Q: The target is adenosylcobinamide kinase, with this sequence: MGLIFVTGGAKSGKSKFAEEMLLKLNNGKQKNIYLATSLIFDEEMKEKIRLHKKRRKNDWFTVETYKNFENELNNFFENNDKTKNNMLVDCLTNMITNIIFENKNIDWDNFEKKMYIQTLEKLNKNVENSVNKLLNVTNEFENVIIVSNELGMGLVPSYPLGRYFREIAGKMNQIVAEKADEVYFVVSGIPMKIK

The starting minibinder is: GEDELSEEFAEEALDALRDEGFDFDDDEADELVRILKKVFRFVIRKGGRASLQEIFHKLISIDEDLDPGIIFVIIIFAERYFRR

The predicted pose of the binder on its target:
Amino acid sequence: MGLIFVTGGAKSGKSKFAEEMLLKLNNGKQKNIYLATSLIFDEEMKEKIRLHKKRRKNDWFTVETYKNFENELNNFFENNDKTKNNMLVDCLTNMITNIIFENKNIDWDNFEKKMYIQTLEKLNKNVENSVNKLLNVTNEFENVIIVSNELGMGLVPSYPLGRYFREIAGKMNQIVAEKADEVYFVVSGIPMKIK
Amino acid sequence: GEDELSEEFAEEALDALRDEGFDFDDDEADELVRILKKVFRFVIRKGGRASLQEIFHKLISIDEDLDPGIIFVIIIFAERYFRR
């Protein structure tokens, strides 16, 4: 019945809070899907992710993707009783990072914005389109929690990639928060409802 | 050897982080050195050529809640380091 957005800084407890909240919202007949927005590139990384899955195993089904959400999630849109399942997206900022790094046409070390105006416009559109695709697929679930980083209280980066990421992630956080029914800011392990 | 090179990489990466304004106590620095040596070994095993995305995923696999600012400094530093 709802979309919940959970933000916080590094080591704030935001993911733990989100996991605990979705477990409480589960009606006992639903699957909770954990959407991990990182990809596995080698066997050592695969093994570590499998170990993290085992820690969550009894209550969660893990899907690992940052794109193609309808194709990757369609087996979970409803359970055998024709009721919608729940999903935790961990996390929006990792999803955005992956989309940025798919673009290999920007030299972030020798960055001049005017050299990349059209490339950045395309990248901005790709990021926003991907966020909108994620938001559209949330309609297939009863309860969805999206976790993201709050970046406004951290150091302002001196380098172009960091500045770009801070700006675009902040804009995407606003889009998700606007659509969410509830928004939480987690600080020092304590959630504060701000919407 | 590889151990000495991984130590050199980690210390230079810490310097890059300090240049960006990050401040670490001894325990935080020791933990970052451990992470950075793992990143160094990961890139070496890939023949010294890892994409920004691959380094990002390696970092997240080690510490899934690492500060994004720290992540990006490490990624850019590593790309420069292995381009040498």
């Amino acid at each position: 019945m709802g979309l919940i957005f959970v933000t916080g800084g590094a080591k704030s407890g935001k993911s733990k809070f989100a996991e605990e909240m979705l477990l409480k919202l589960n009606n006992g007949k639903q699957k909770n899907i954990y959407l991990a927005t990182s990809l596995i590139f080698d066997e050592e990384m695969k093994e570590k992710i499998r170990l993290h899955k085992k820690r969550r195993k009894n209550d969660w089904f893990t899907v690992e993707t940052y794109k193609n959400f309808e194709n990757e999630l369609n087996n979970f849109f409803e359970n055998n009783d024709k009721t919608k399942n729940n999903m935790l997206v961990d996390c929006l900022t990792n999803m955005i990072t992956n989309i940025i790094f798919e673009n290999k046409n920007i030299d972030w070390d020798n960055f001049e914005k005017k050299m990349y105006i059209q490339t950045l416009e395309k990248l901005n559109k790709n990021v926003e389109n991907s966020v909108n695709k994620l938001l559209n697929v949330t309609n297939e679930f009863e309860n969805v929690i999206i976790v993201s980083n709050e970046l406004g209280m951290g150091l302002v980066p001196s380098y172009p990639l960091g500045r770009y990421f801070r700006e675009i992630a902040g804009k995407m956080n606003q889009i998700v928060a606007e659509k969410a029914d509830e928004v939480y800011f987690v600080v020092s392990g304590i959630p504060m409802k701000i919407k | 050897g590889e151990d000495e090179l991984s130590e050199e990489f980690a210390e230079e990466a810490l310097d890059a982080l300090r240049d960006e304004g990050f401040d670490f106590d001894d325990d935080e620095a020791d933990e970052l050195v451990r992470i950075l040596k793992k990143v160094f070994r990961f890139v070496i095993r890939k023949g010294g050529r890892a994409s920004l995305q691959e380094i990002f995923h390696k970092l997240i696999s080690i510490d899934e809640d690492l500060d994004p600012g720290i992540i990006f400094v490490i990624i850019i530093f590593a790309e420069r380091y292995f381009r040498r």

A: All structures and effects here are model predictions, and none has been tested experimentally.

Q: Binding-wise, would I regret ordering the binder with p.Gln53Tyr/p.Val73Trp?

A: Probably; predicted binding gets far worse. In the starting design, our baseline, Gln53 in helix 3 hydrogen-bonds to target Tyr66 and Asn98, while Val73 in helix 4 rests against target Tyr159. The variant cannot be placed reliably. The larger rings may crowd the interface, but either could be responsible.

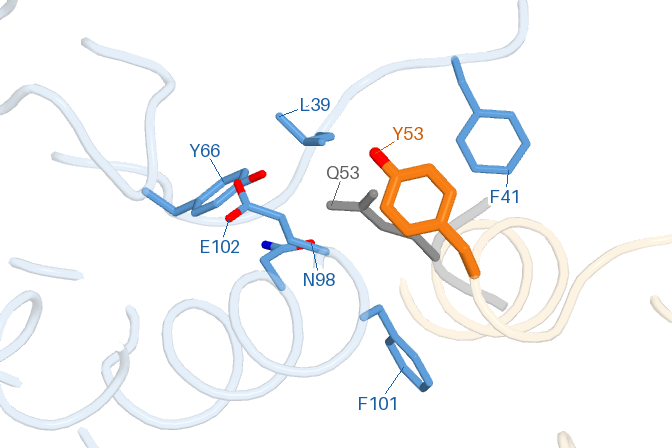
Binder p.Gln53Tyr is shown near target Phe41, Tyr66, Asn98 and Phe101, with the old side chain gray, the new one orange and target residues blue. These views use one predicted model apiece and draw its polar contacts as dashes; the text goes by what most predictions agree on, which may be fewer bonds.

Q: Does p.Lys58Tyr/p.Ser61Asp/p.Arg83Leu bind the target more tightly than the baseline?

A: No, predicted binding is weaker. Tyr58 still touches target Met45 but gives up lysine's salt bridge to target Glu44, and Leu83 loses arginine's bridge to target Asp109. Asp61 adds contact with target Lys48, apparently too little to compensate.

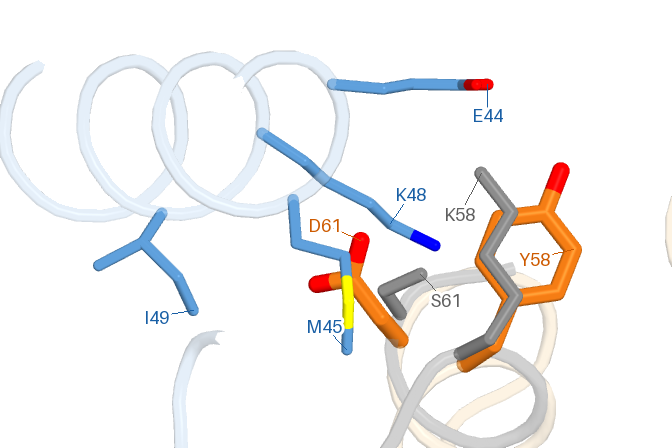
Binder p.Ser61Asp and p.Lys58Tyr are shown with target Glu44, Met45 and Lys48.

Q: Is it true that p.Gln53Phe/p.Glu54Thr/p.Phe72Asn would leave binding unaffected?

A: No, predicted binding drops sharply, with no dependable bound arrangement. Binder Gln53 and Glu54 normally touch target Phe41, and binder Phe72 lies against target Thr97, Phe101, Leu161 and Phe165. Polar asparagine may suit that greasy patch poorly, though a second ring at 53 is also suspect.

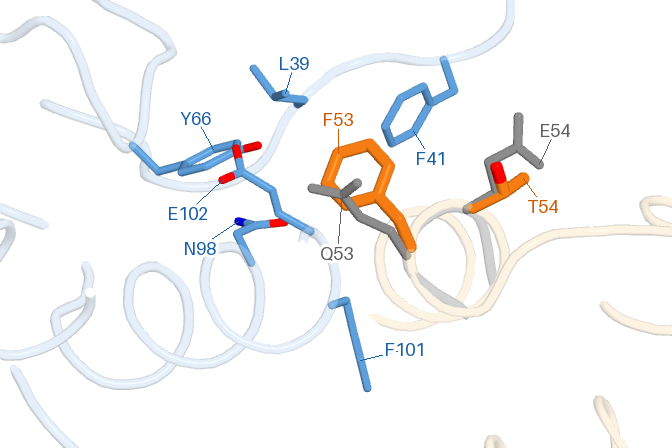
Binder p.Gln53Phe and p.Glu54Thr, overlaid on the earlier design's pose, appear near target Phe41, Tyr66 and Phe101.

Q: Tell me whether p.Ser51Arg/p.Phe56Arg/p.Glu64Asp gains or loses affinity.

A: Neither; predicted affinity is about unchanged, so the baseline stays. Arg56 trades phenylalanine's contact with target Phe101 for hydrogen bonds to target Asn94 and Asn98. In the binder's loops, Arg51 approaches the like-charged target Lys104, and the shorter Asp64 loses its links to target His52 and Arg56 but escapes target Asp90. Gains and losses may cancel.

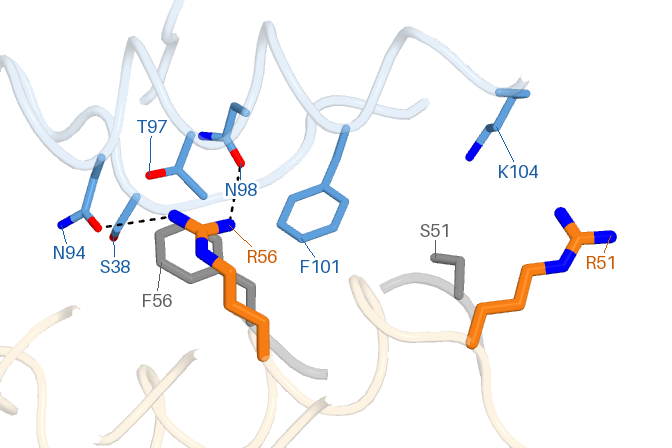
Binder p.Phe56Arg and p.Ser51Arg are shown with target Asn94, Asn98, Phe101 and Lys104.

Q: I need a binder at least as good as the baseline. Does p.Gln53Met/p.His57Asn clear that bar?

A: Yes, it is predicted to surpass it by far, and becomes the baseline. Met53 gives up glutamine's hydrogen bonds but lies against target Leu39, Phe41, Asn98, Phe101 and Glu102. Asn57 keeps histidine's hydrogen bonds to target Asn98 and the Leu39 backbone with less bulk. A flexible nonpolar chain beside a compact polar one plausibly fits better, though neither can be credited alone.

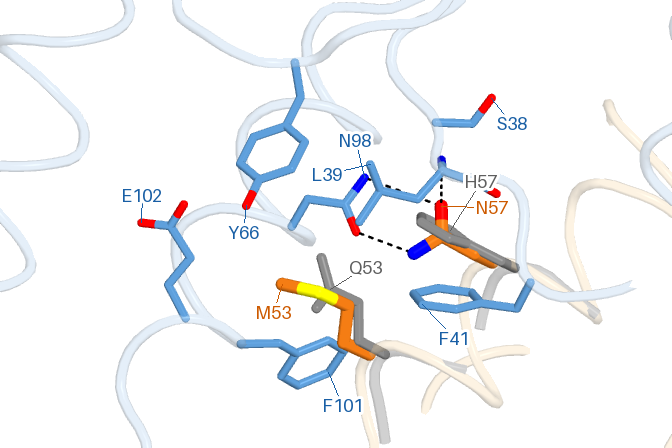
Binder p.Gln53Met and p.His57Asn are shown among target Leu39, Phe41, Asn98 and Phe101.

Q: Is p.Ile62Thr/p.Phe72Leu/p.Ile75Val an order I'd regret?

A: No, it improves predicted binding, and all three substitutions join the baseline. Leu72 leaves target Thr97 but keeps Phe101, Tyr159, Leu161 and Phe165. Val75 still meets target Phe101, and Thr62 retains the backbone hydrogen bond to target Lys48. Smaller side chains may let helix 4 settle better, since binder Pro68 now reaches target Phe165 and binder Ile76 reaches target Trp108.

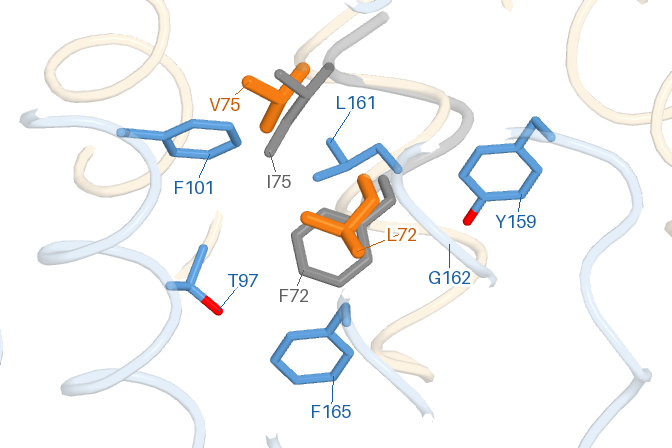
Binder p.Phe72Leu and p.Ile75Val are shown with target Phe101, Tyr159, Leu161 and Phe165.

Q: Does p.Lys58Tyr/p.Thr62Leu hold the target more tightly than this baseline?

A: No, predicted binding is essentially unchanged, and neither is kept. Tyr58 replaces salt bridges to target Asp42 and Glu44 with a hydrogen bond to Glu44. Leu62 touches target Lys48 without the backbone hydrogen bond. Binder Arg45 now pairs with both acidic residues, perhaps covering for the missing lysine.

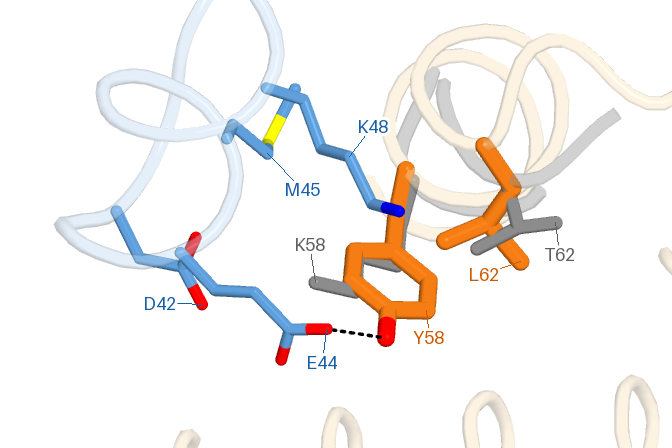
Binder p.Lys58Tyr and p.Thr62Leu are shown with target Asp42, Glu44, Met45 and Lys48.

Q: Would p.Asp23Gln/p.Val73His leave binding unaffected?

A: Yes, essentially unaffected in the prediction, and the baseline stands. Binder loop position 23 has no lasting target contact either way. His73 touches target Tyr159 as valine does and adds a backbone hydrogen bond to it, without evident benefit.

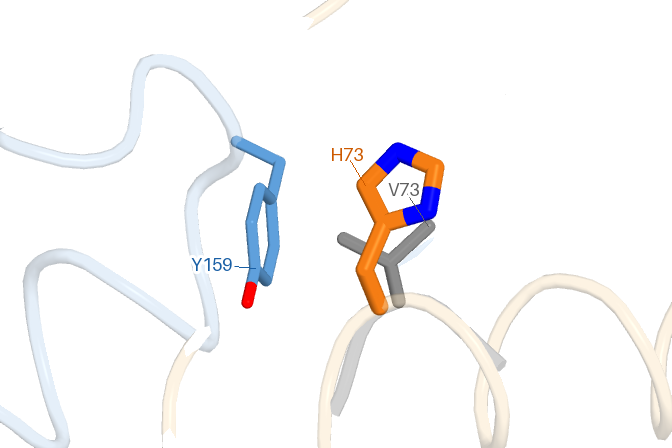
Binder p.Val73His is shown beside target Tyr159.

Q: Does p.Asn57Leu/p.Val73Phe gain or lose affinity?

A: It loses a great deal of predicted affinity, and its placement is uncertain. Leucine is close to asparagine in size, but its side chain cannot hydrogen-bond to target Asn98 or the Leu39 backbone. That is a plausible cause, although this step cannot exclude the ring at binder position 73.

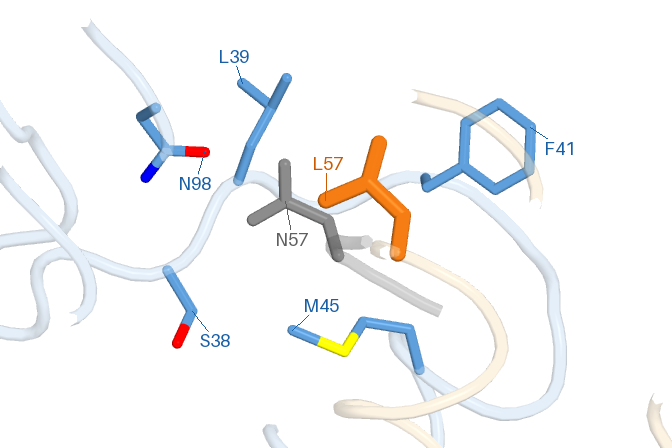
Binder p.Asn57Leu is shown near target Leu39, Phe41 and Asn98.

Q: Is p.Asn57Phe/p.Lys58Val/p.Ile76Tyr at least as good as the baseline?

A: No, it is predicted to fall far short, with no trustworthy bound structure. The binder loses the polar group at 57 and the charge facing target Asp42 and Glu44. It also gains bulk where Ile76 meets target Trp108 and Leu161. Any of these could matter.

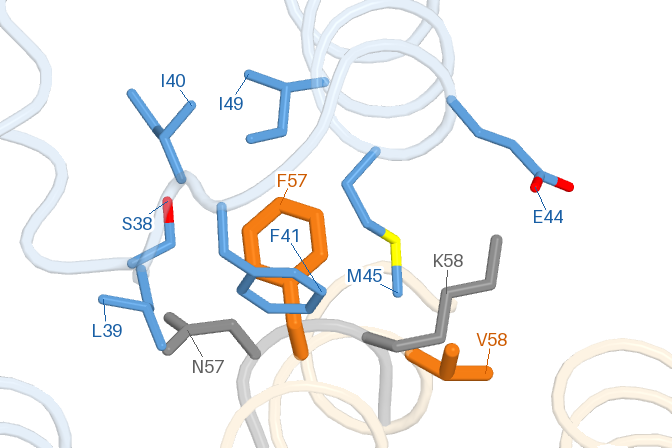
Binder p.Asn57Phe and p.Lys58Val are shown with target Leu39, Phe41, Glu44 and Met45.

Q: Would I regret ordering p.Leu66Phe/p.Val73Phe?

A: Not really; predicted binding is about the same, though neither is carried forward. Binder loop residue 66 only grazes target Ala10 in either form. Phe73 keeps the contact with target Tyr159 and adds a backbone hydrogen bond. Its tolerance here points to p.Asn57Leu as the likelier problem in the earlier pair.

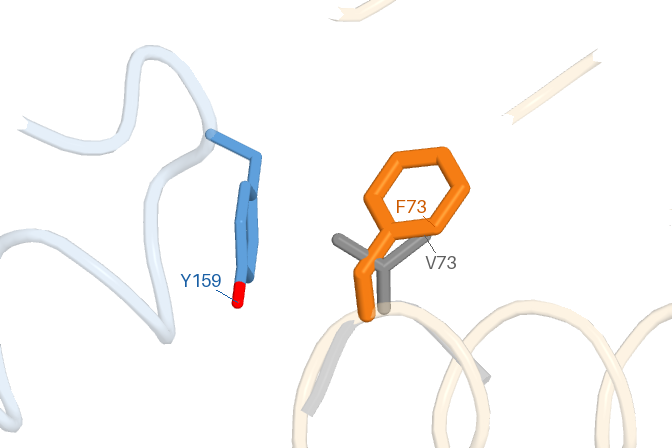
Binder p.Val73Phe is shown next to target Tyr159.

Q: Does p.Glu54Val/p.Phe56Glu/p.Lys58Gln bind more tightly than the baseline?

A: No, predicted binding is much weaker, and no convincing complex emerges. Glutamate puts a negative charge where binder Phe56 covers target Asn94, Thr97, Asn98 and Phe101, which may be costly to bury. Gln58 cannot form lysine's salt bridges, and Val54 alters a contact with target Phe41, so the blame is unresolved.

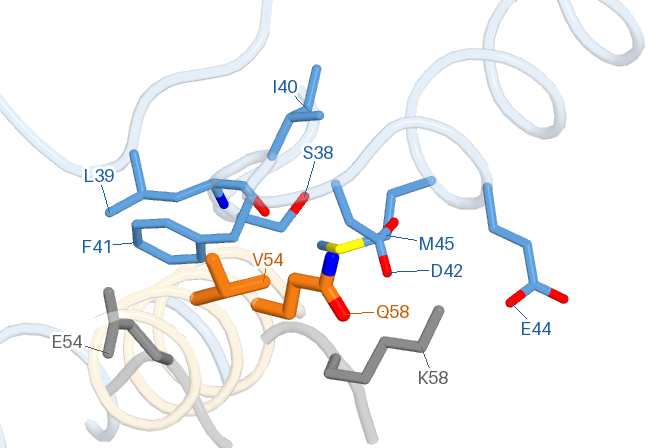
Binder p.Lys58Gln and p.Glu54Val, superposed on the earlier design's pose, appear near target Phe41, Asp42 and Glu44.

Q: Is it true that p.Asn57Arg/p.Ile60Ala makes no difference to binding?

A: No, predicted binding falls steeply. Arg57 keeps the hydrogen bond to the target's Leu39 backbone but loses the one to Asn98, along with the snug fit against Leu39 and Phe41. Ala60 hardly reaches target Asn94, which isoleucine rests against. Arginine may be too long and alanine too short.

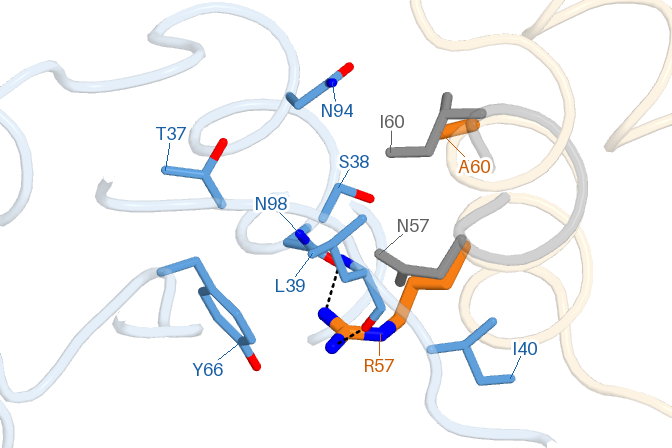
Binder p.Asn57Arg and p.Ile60Ala are shown with target Leu39, Asn94 and Asn98.

Q: Tell me whether affinity rises or falls with p.Glu54Lys/p.Asp65Tyr/p.Leu72Phe.

A: Predicted affinity falls a long way, and the binder has no reliable placement. Tyr65 cannot make aspartate's salt bridge to target Lys14, and Lys54 reverses a charge beside target Phe41. Earlier baselines accommodate Phe72, so the other two seem likelier causes.

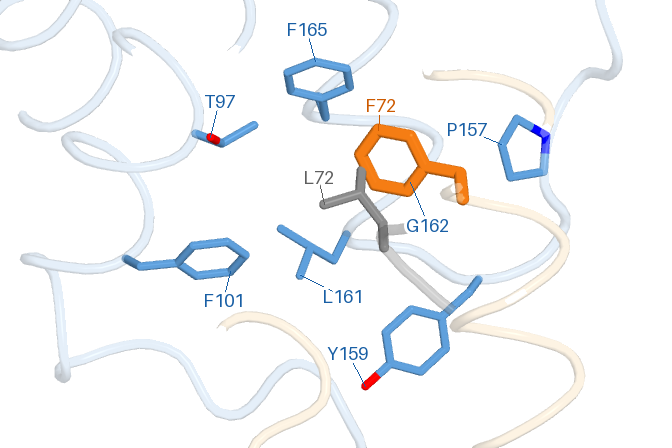
Binder p.Leu72Phe is shown among target Phe101, Tyr159, Leu161 and Phe165.

Q: I need to match the baseline or better. Does p.Lys58Ile/p.Val75Met/p.Arg83Pro manage that?

A: No, it falls well short in the prediction, and how it would sit is unclear. It removes the binder charges that pair with target Asp42, Glu44 and Asp109, and lengthens the side chain facing target Phe101. Proline may also fray the end of helix 4.

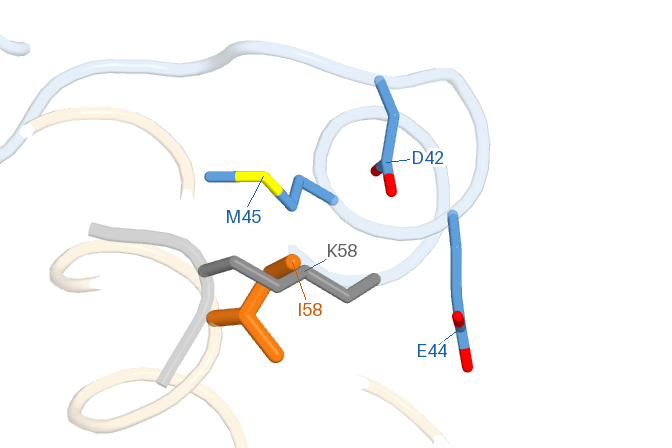
Binder p.Lys58Ile, laid onto the earlier design's pose, appears beside target Asp42, Glu44 and Met45.

Q: Is p.Leu52Glu/p.Phe56Tyr/p.Ile76Tyr something I'd regret ordering?

A: Probably; predicted binding gets worse. Tyr56 keeps phenylalanine's contacts and adds a hydrogen bond to target Asn94. Glu52 sets a charge against target Phe101, while Tyr76 abandons target Trp108 and Leu161 for Tyr159 and a hydrogen bond to Asp109. The new polar links apparently do not repay the lost nonpolar fit.

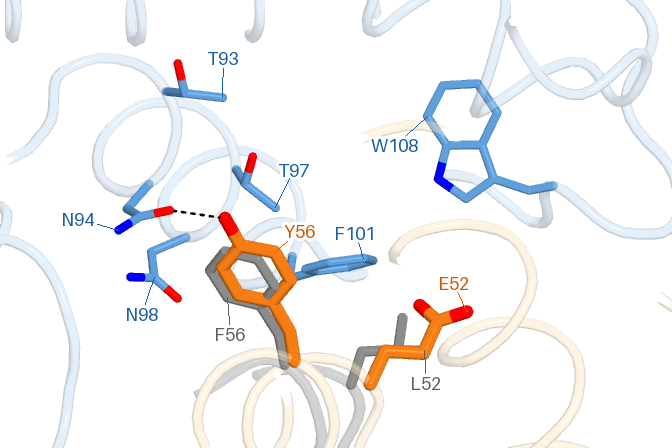
Binder p.Phe56Tyr and p.Leu52Glu are shown with target Asn94, Thr97 and Phe101.

Q: Does p.Ser61Phe/p.Asp65Trp grip the target more tightly than the baseline?

A: No, predicted binding is far weaker. Phe61 spreads across target Met45, Lys48 and Ile49, but the backbone hydrogen bonds from binder residues 61 and 62 to Lys48 disappear. Trp65 still touches target Lys11 but loses the salt bridge to Lys14. Here bulk seems a poor replacement for polar pairing.

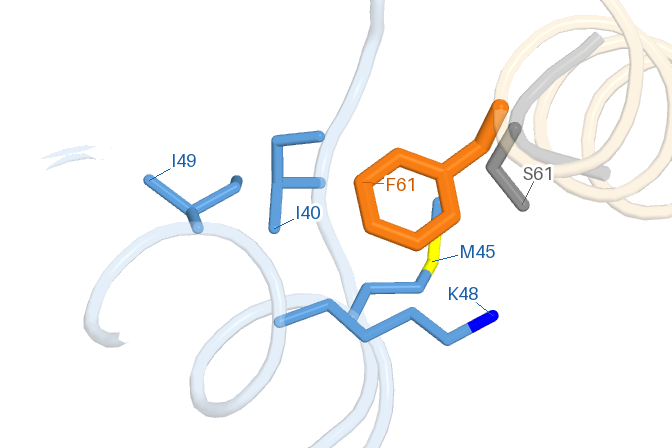
Binder p.Ser61Phe is shown with target Met45, Lys48 and Ile49.

Q: Would binding be unaffected by p.Asn57His/p.Leu72Ile/p.Arg80Asn?

A: No, predicted binding drops heavily. His57 makes the same hydrogen bonds as asparagine, so those alone do not explain it, though binder Met53 loses target Leu39. Ile72 shifts from target Phe101 and Tyr159 toward Pro157 and Gly162. Asn80 exchanges the salt bridge to target Asp109 for a hydrogen bond. All three may contribute.

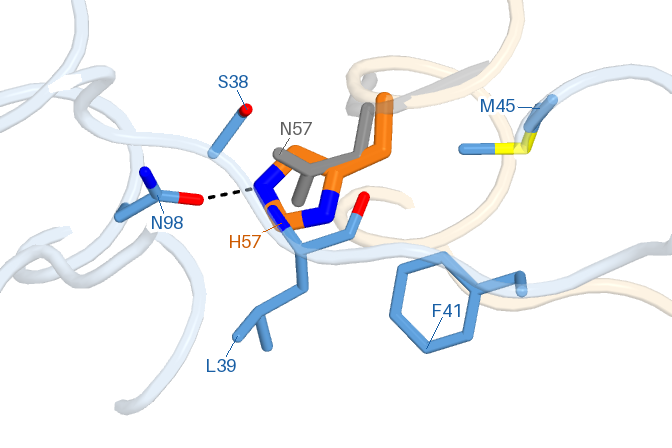
Binder p.Asn57His is shown with target Ser38, Leu39, Phe41 and Asn98.

Q: Which design is best overall?

A: The one carrying p.Gln53Met/p.His57Asn/p.Ile62Thr/p.Phe72Leu/p.Ile75Val. It is predicted to bind far better than the start, with a confidently modelled interface.

Its sequence is: GEDELSEEFAEEALDALRDEGFDFDDDEADELVRILKKVFRFVIRKGGRASLMEIFNKLISTDEDLDPGIILVIVIFAERYFRR

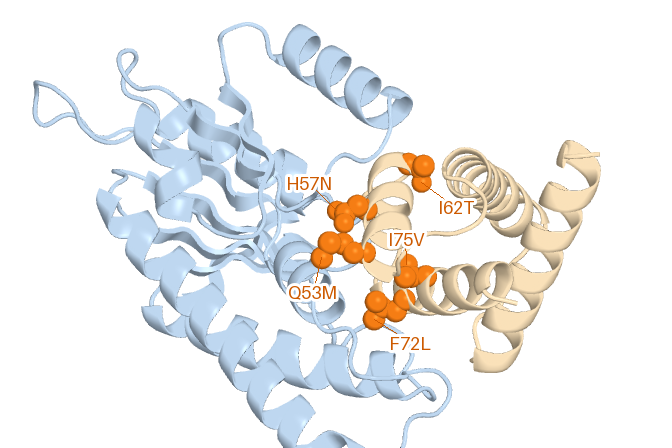
The final complex shows the target in pale blue and the binder in pale orange, with side chains that differ from the start as orange spheres.

Q: What does this target want from a binder?

A: The predictions favor moderately sized nonpolar side chains around target Phe101, Leu161 and Phe165, supplied by binder Leu52, Met53, Leu72, Val75 and Ile76, with Phe56 alongside. At binder position 57 they favor compact, polar asparagine, linking target Asn98 and the Leu39 backbone. Around that core they favor complementary charges: binder Lys58 for target Asp42 and Glu44, Asp65 for target Lys14, and Arg80 and Arg83 for target Asp109.

Binder positions 23, 66 and 73 look more forgiving. The predictions argue against rings at 53, 61, 65 or 76, acidic residues at 52 or 56, and replacing Asn57, although each warning comes from substitutions made in combination.